The target is the RNA polymerase subunit sigma-70 from Ruminococcus (the chain used may be only one domain of it).
Target sequence: MTETELTTRHWLNRAFYADKKAKALEMLVRQCRERAEGLSRCSEGNDKGRSDGAENGTENALMKLAEMERKADAQRVEAVNVLAEIQTIISGLHDDDLEAVLIHRYILFHTIEQTAEIMNYHPNTVKSKVKKAIQKLCTEMS
Starting binder, a nanobody, numbered straight along the chain as shown: QVQLQESGGGLVQAGGSLRLSCAASGNTISRMAMGWYRQAPGKEREFVAAIFRNGSTNYADSVKGRFTISRDNAKNTVYLQMNSLKPEDTAVYYCASLIRNYWGQGTQVTVSS

Predicted structure:
């Protein structure tokens, strides 16, 4: 595989990695929310001994939650934008079969085997079509 | 090495038109797929339009029918003609290669209502 074909494959994979990052950040938001809620329950149940340190900890946890929510939202938008870009560019192949194979592989994140099953191809046929589609994109995009 | 410089941005009324230019130096862009991207304040950068080596074009749904990407190989320049502009089109517009990661510095477009 040529350097330009590897670059094209990496470019197509941007959606997958953006999506994985968005999902990871959403998991971190859930953890931050659980921490903030836990500190709130401790503050409510600790009325007799509440200190400035406990209130500062809750405030700090809420500030971190808000920041993490902002990061997760920004990454979700980025992932959606990257997917839309790749889908638009793939549609420019003007070959319905190669377009469909790339959609399965790079938009829907199906494995070679899943794509083969869905499209009723042998897995080796899917691999060959992916290679052909990448070569065609590389010619058009490079 | 390719260097890209956008120009033609500015303030325009809604419904108006504007033409952005992207001058390339260091290598010819006639052999490269090129695109326009935009980033509004507080938002992530998004794809606008592409022109492929063979001259075919693709557009984001939000700009189809209003924007036209073109290329002048003699001037080594890519253009974005923006018609029927809306306040939502307000952004910094970037010229870029699609996969080679060459980017311009951006030009501001502001559309007043």
């Amino acid at each position: 595989m040529t350097e330009t074909e590897l670059t094209t494959r990496h470019w197509l994979n941007r959606a997958f990695y953006a999506d994985k990052k968005a999902k990871a950040l959403e998991m971190l938001v859930r953890q931050c929310r659980e921490r903030a809620e836990g500190l709130s329950r401790c503050s409510e149940g600790n009325d007799k001994g509440r200190s400035d340190g406990a209130e500062n900890g809750t405030e700090n946890a809420l500030m971190k939650l808000a920041e993490m929510e902002r990061k997760a939202d920004a990454q979700r938008v980025e992932a959606v934008n990257v997917l839309a870009e790749i889908q638009t560019i793939i549609s420019g192949l003007h070959d319905d079969d190669l377009e469909a194979v790339l959609i399965h592989r790079y938009i829907l994140f199906h494995t070679i085997e899943q794509t083969a099953e869905i499209m009723n191809y042998h897995p080796n046929t899917v691999k060959s079509k992916v290679k052909k589609a990448i070569q065609k994109l590389c010619t058009e995009m490079s | 090495q390719v260097q890209l410089q956008e120009s033609g941005g500015g303030l325009v009324q809604a419904g108006g038109s504007l033409r952005l230019s992207c001058a390339a130096s260091g290598n010819t862009i006639s052999r490269m797929a090129m695109g326009w991207y935009r980033q509004a304040p507080g938002k992530e950068r998004e794809f606008v339009a592409a022109i492929f080596r063979n001259g075919s074009t693709n557009y984001a749904d939000s700009v189809k029918g209003r924007f036209t990407i073109s290329r002048d190989n003699a001037k080594n320049t890519v253009y974005l003609q923006m018609n029927s502009l809306k306040p939502e089109d307000t952004a910094v517009y970037y010229c870029a290669s699609l996969i080679r990661n060459y980017w311009g510095q951006g030009t501001q477009v502001t559309v007043s209502s």
Every structure and every effect on binding described here was computed, coming from a structure prediction model and its scoring of the interface, and none of it was measured.

The first design carried three substitutions, R53E and N54T in CDR2 and R100I in CDR3, and together they were predicted to leave the nanobody a weaker binder. In the starting design, the binder's R53 paired backbone to backbone with the target's E140 and rested against it, while N54 only grazed E140 and R100 only grazed the target's S142. The model gave no reliable placement for the triple variant, so its new contacts can't be read. One likely contributor is charge: R53E puts an acid where a base had sat beside the acidic E140. The three changes were never separated, though, so none can be blamed alone. The starting design remained the working design.

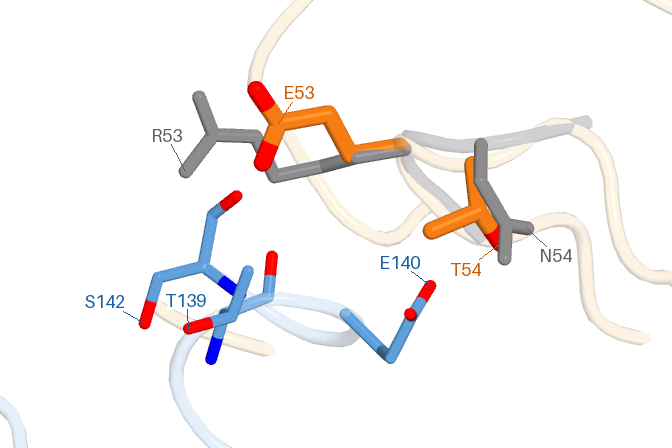
Close-up of R53E and N54T laid onto the earlier design's pose, with the old side chains in gray, the new ones in orange and the target's T139, E140 and S142 in blue. In every panel, a dashed line is a polar contact in that particular model; only those that persist from model to model count as bonds in the text.

The next design had a single substitution in CDR3, I99L, and its predicted binding outperformed that of the working design. I99 had been packed against the target's W11, M141 and S142. L99 kept W11 and M141 and reached T8 in place of S142. Both side chains are greasy and the same size, differing only in where they branch, so my inference is that leucine's shape simply fits the W11 and M141 surface better. I99L was carried forward.

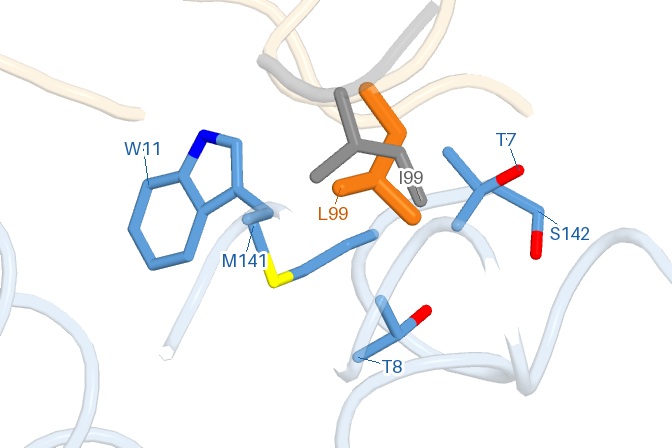
Close-up of I99L with the target's T7, T8, W11, M141 and S142.

Then came R53I in CDR2, which was expected to make binding much weaker. In the working design, R53 did two things: its side chain hydrogen-bonded to the backbone of the target's T139, and its own backbone paired with that of E140, which it also packed against. The isoleucine variant got no trustworthy pose, so there are no new contacts to compare. Isoleucine has neither a positive charge nor any way to hydrogen-bond through its side chain, and losing those next to E140 probably hurt. The working design kept R53.

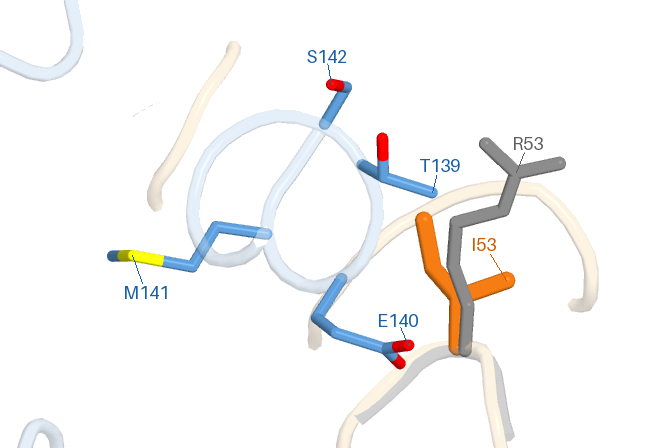
Close-up of R53I laid onto the earlier design's pose, with the target's T139, E140, M141 and S142.

Back in CDR3, L99P was modelled as rendering the binder far less sticky toward the target. L99 had been lying against the target's T8, W11 and M141. With proline there, the model could not settle on a confident complex. Proline is smaller than leucine and much more rigid, so it plausibly fills the greasy contact less well and may also disturb the loop. L99 stayed.

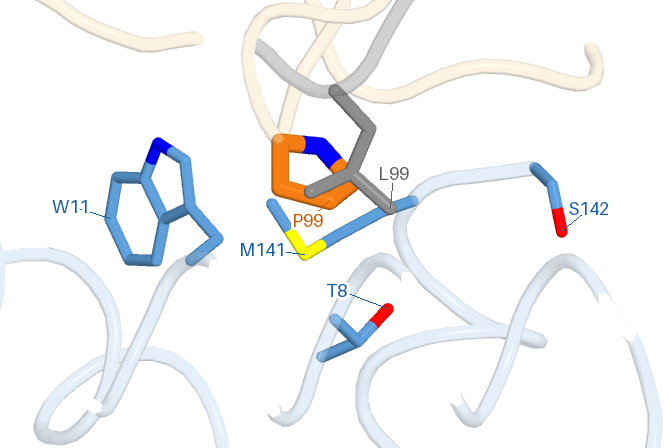
Close-up of L99P with the target's T8, W11, M141 and S142.

The same position was then given an aromatic residue, L99Y. Put simply, this was predicted to make the nanobody stick to the target much less tightly. The leucine being replaced still packed on T8, W11 and M141, and again the variant came back without a dependable pose. Tyrosine is bulkier than leucine and carries a polar hydroxyl, so it may not fit the space that leucine filled. An aromatic next to W11 can look attractive on paper, but the prediction gave it no support here. The working design was unchanged.

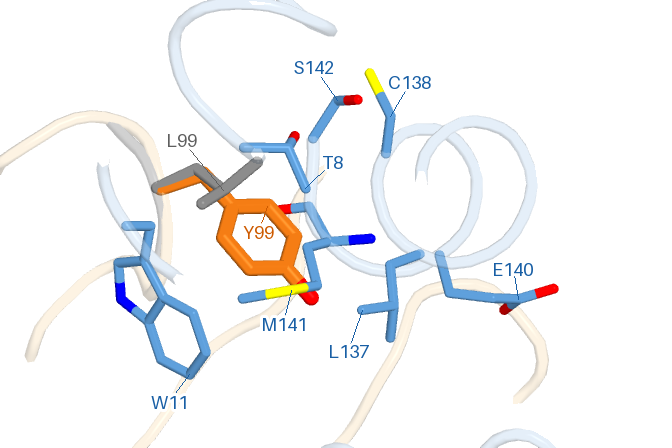
Close-up of L99Y laid onto the earlier design's pose, with the target's T8, W11, L137, C138, E140, M141 and S142.

One residue along in CDR3, R100T was predicted to leave a much weaker binder. This one is hard to explain. R100 did no more than brush the target's S142, so there was little visible contact to lose, and the threonine version had no pose solid enough to inspect. The substitution does remove a long, positively charged side chain, but the contacts don't show why that should matter so much. R100 was retained.

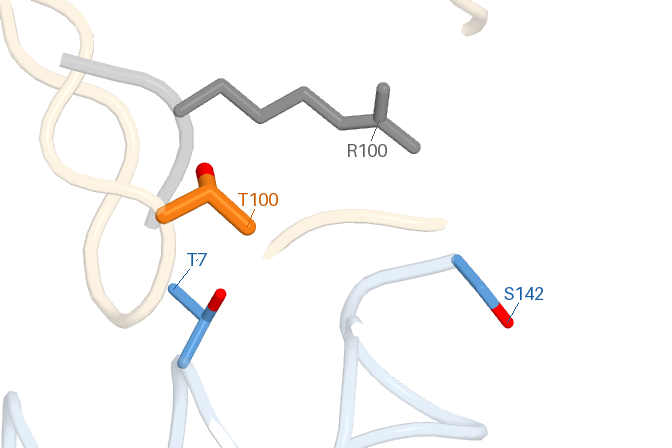
Close-up of R100T with the target's T7 and S142.

The next design tried tyrosine at that spot, R100Y, and its predicted binding outperformed that of the working design. Y100 still made only light contact, now with the target's T4 as well as S142. Elsewhere the changes were mixed. The binder's A33 gained a backbone pairing with M141, E44 packed on A74, and the backbone of R45 hydrogen-bonded to N81; on the other side, F52 lost its packing on G92 and N58 its hydrogen bond to S91. Tyrosine's broad ring may suit the edge of the interface, but the direct contacts are too slight to account for the gain with any certainty. R100Y was carried forward.

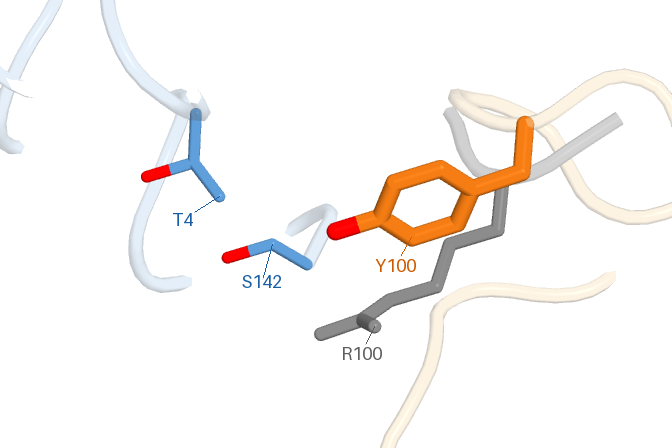
Close-up of R100Y with the target's T4 and S142.

In CDR2, adding N54S was expected to make binding tighter. N54 had merely grazed the target's E140. S54 hydrogen-bonded to E140 through its backbone and made a further hydrogen bond to it as well. A small hydroxyl side chain beside an acid is a sensible match, and that is the likeliest reason for the gain. There were trade-offs: R53 gave up its side-chain bond to the backbone of T139, L99 no longer packed on S142, and A33 moved its backbone pairing from M141 to S142, while F52 regained G92. N54S joined the working design.

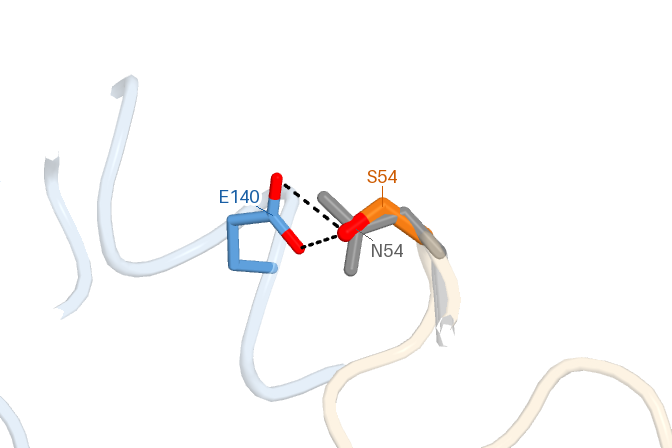
Close-up of N54S with the target's E140.

L98Y, in CDR3, was then modelled as making the binder far less sticky toward the target. L98 had packed on the target's M141 while its backbone hydrogen-bonded to W11. Y98 actually touched more, packing on W11, I89 and M141, but that backbone bond was gone. So were R45's backbone bond to N81, F52's packing on G92 and S54's backbone bond to E140. The larger ring probably could not be accommodated without disturbing its neighbors, which makes this a useful reminder that more packing at one residue can come with losses across the interface. L98 stayed.

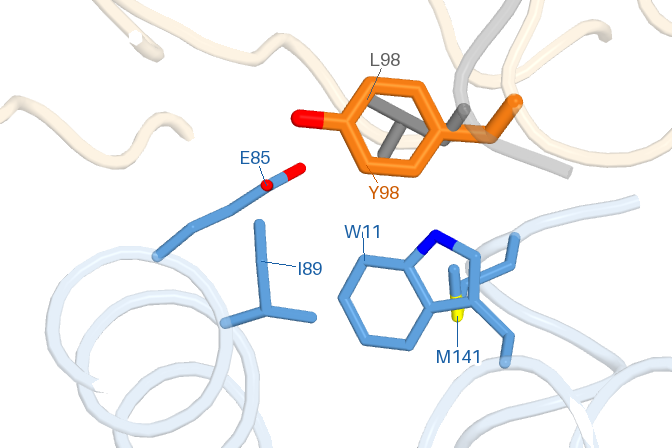
Close-up of L98Y with the target's W11, E85, I89 and M141.

The next design combined A33P in CDR1 with L99S and Y100I in CDR3. Put simply, the trio was predicted to make the nanobody stick to the target much less tightly. Before the change, A33 packed on M141 and paired backbone to backbone with S142, L99 packed on T7, W11 and M141, and Y100 packed on S142. No believable pose came out for the variant. Proline has no backbone N–H to offer, and serine is small and polar where leucine had been greasy, so either could have contributed, but the design can't say which mattered most. The working design stood.

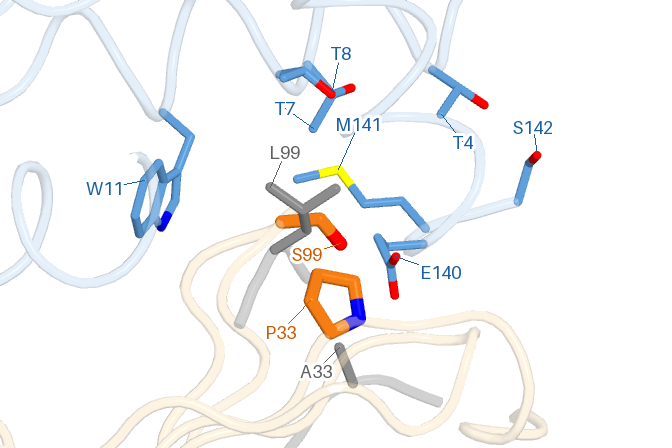
Close-up of L99S and A33P with the target's T4, T7, T8, W11, E140, M141 and S142.

Three more substitutions were then made together, I29V in CDR1 with S56T and N58V in CDR2, and they were predicted to leave a stronger binder. Residue 29 had no steady contact with the target before or after. S56 had lightly touched H94, and T56 lightly touched G92 and H94. The clearest change was at 58: N58 had only skimmed T88, I89, S91 and G92, whereas V58 packed properly on T88 and I89. A greasy side chain is a natural partner for I89, so N58V is the most plausible source of the gain, but nothing isolates it from the other two. All three were carried forward.

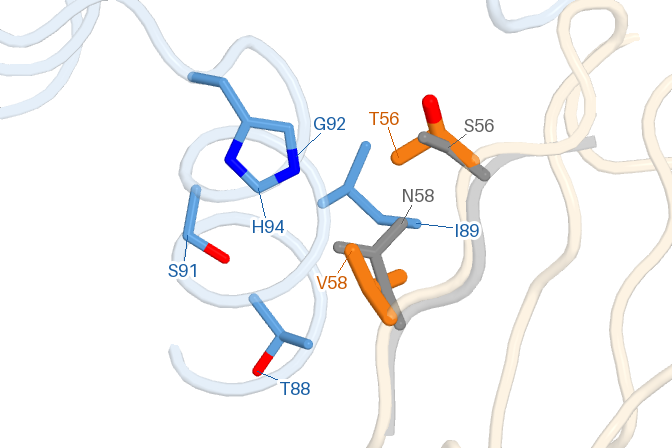
Close-up of N58V and S56T with the target's T88, I89, S91, G92 and H94.

Y59F, also in CDR2, gave predicted binding that paralleled that of the working design. Y59 made only a glancing contact with the target's T88, and F59 did the same. The two side chains differ by one hydroxyl, which apparently was doing nothing important for binding. With no gain to justify a swap, Y59 was kept.

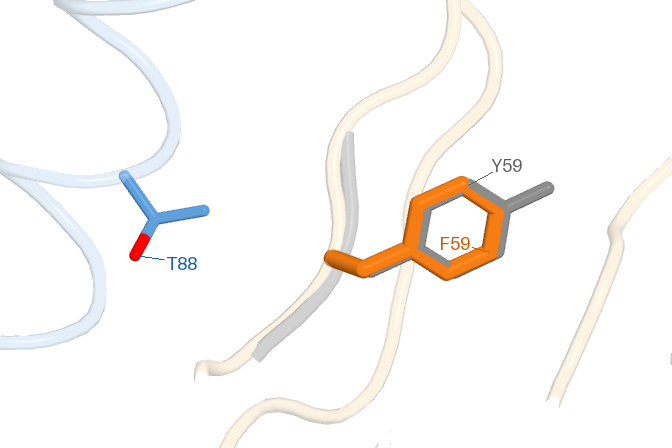
Close-up of Y59F with the target's T88.

Adding F52M, again in CDR2, was expected to make binding no different. F52 packed on the target's I89, G92 and E140; M52 held on to I89 and E140 but let go of G92, and S54 lost its backbone hydrogen bond to E140. Methionine is also large and greasy, which probably explains why it could stand in for phenylalanine despite those losses. The working design kept F52.

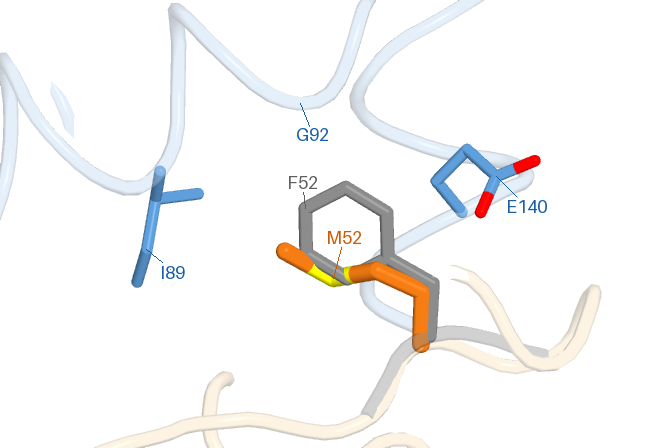
Close-up of F52M with the target's I89, G92 and E140.

In CDR3, Y100S was modelled as leaving the binder no more or less sticky toward the target. Y100 had been packed on S142, while S100 made no steady contact at all, and the backbone hydrogen bond from L98 to W11 disappeared too. On contacts alone you would expect a penalty, and they don't explain why there was none. At the least, it suggests the tyrosine's own touch on S142 counted for little in this context. Y100 remained.

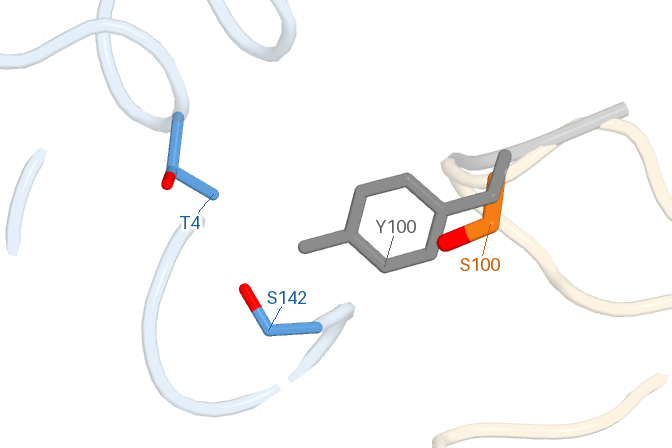
Close-up of Y100S with the target's T4 and S142.

The next design paired R31Y and A33I in CDR1 with L98G in CDR3. Put simply, it was predicted to stick to the target much less tightly. R31 had barely met S142, and Y31 had no steady contact. I33 still packed on M141 but lost A33's backbone pairing with S142. G98 only brushed M141 and no longer made the backbone bond to W11. R53's backbone pairing with E140, R45's backbone bond to N81 and V58's packing on I89 went as well, against small gains at T139 and H94. Glycine has no side chain to fill the greasy spot L98 had occupied, which probably contributed, though the three changes can't be untangled. The working design was kept.

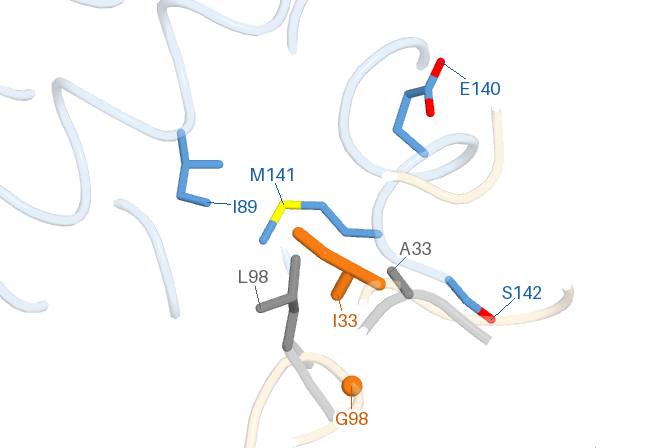
Close-up of A33I and L98G with the target's I89, E140, M141 and S142.

Another triple followed, F52H and S54H in CDR2 plus Y100L in CDR3, and it was predicted to leave a much weaker binder. F52 had packed on I89, G92 and E140, S54 had held E140 with two hydrogen bonds, and Y100 had packed on S142. The variant had no pose firm enough to read. Histidine is more polar than phenylalanine and far bulkier than serine, so both CDR2 positions may have suffered, but no single change can be singled out. The working design was left as it was.

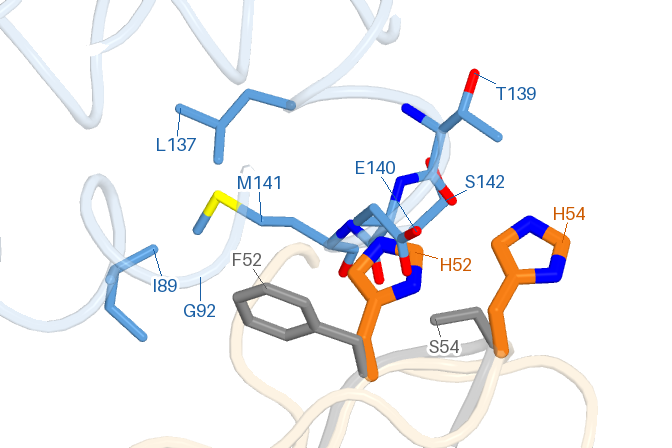
Close-up of F52H and S54H laid onto the earlier design's pose, with the target's I89, G92, L137, T139, E140, M141 and S142.

That makes the best design the starting nanobody plus I99L, R100Y, N54S, I29V, S56T and N58V, and it was predicted to bind far better than the start.
Best design: QVQLQESGGGLVQAGGSLRLSCAASGNTVSRMAMGWYRQAPGKEREFVAAIFRSGTTVYADSVKGRFTISRDNAKNTVYLQMNSLKPEDTAVYYCASLLYNYWGQGTQVTVSS

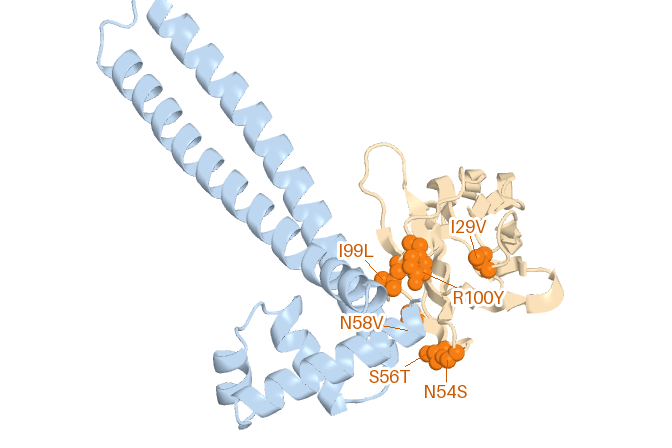
The whole final complex, with the target in pale blue, the binder in pale orange and the side chains that differ from the start as orange spheres.

As for what this target wants, the predictions favor a greasy CDR3 tip set against W11 and M141. Position 99 did best with leucine; proline and tyrosine were each strongly disfavored on their own, and serine was in a losing combination. Position 98 also favors leucine, since tyrosine was much worse and glycine sat in another losing trio. In CDR2, position 52 wants something large and nonpolar facing I89, with phenylalanine and methionine about equal, and valine at 58 looks helpful there, though it was only tried in company.

Around E140, the predictions favor keeping arginine at 53 and a small hydroxyl residue at 54. Avoid isoleucine at 53, and be wary of an acid there or histidine at 54, both seen only in combinations. Small alanine at 33 is the cautious choice, because proline and isoleucine appeared only in designs that lost. Position 100 is the least settled: tyrosine beat arginine, serine later matched tyrosine, and threonine did badly in an earlier background, so I wouldn't draw a firm rule from it. The hydroxyl of Y59 seems dispensable.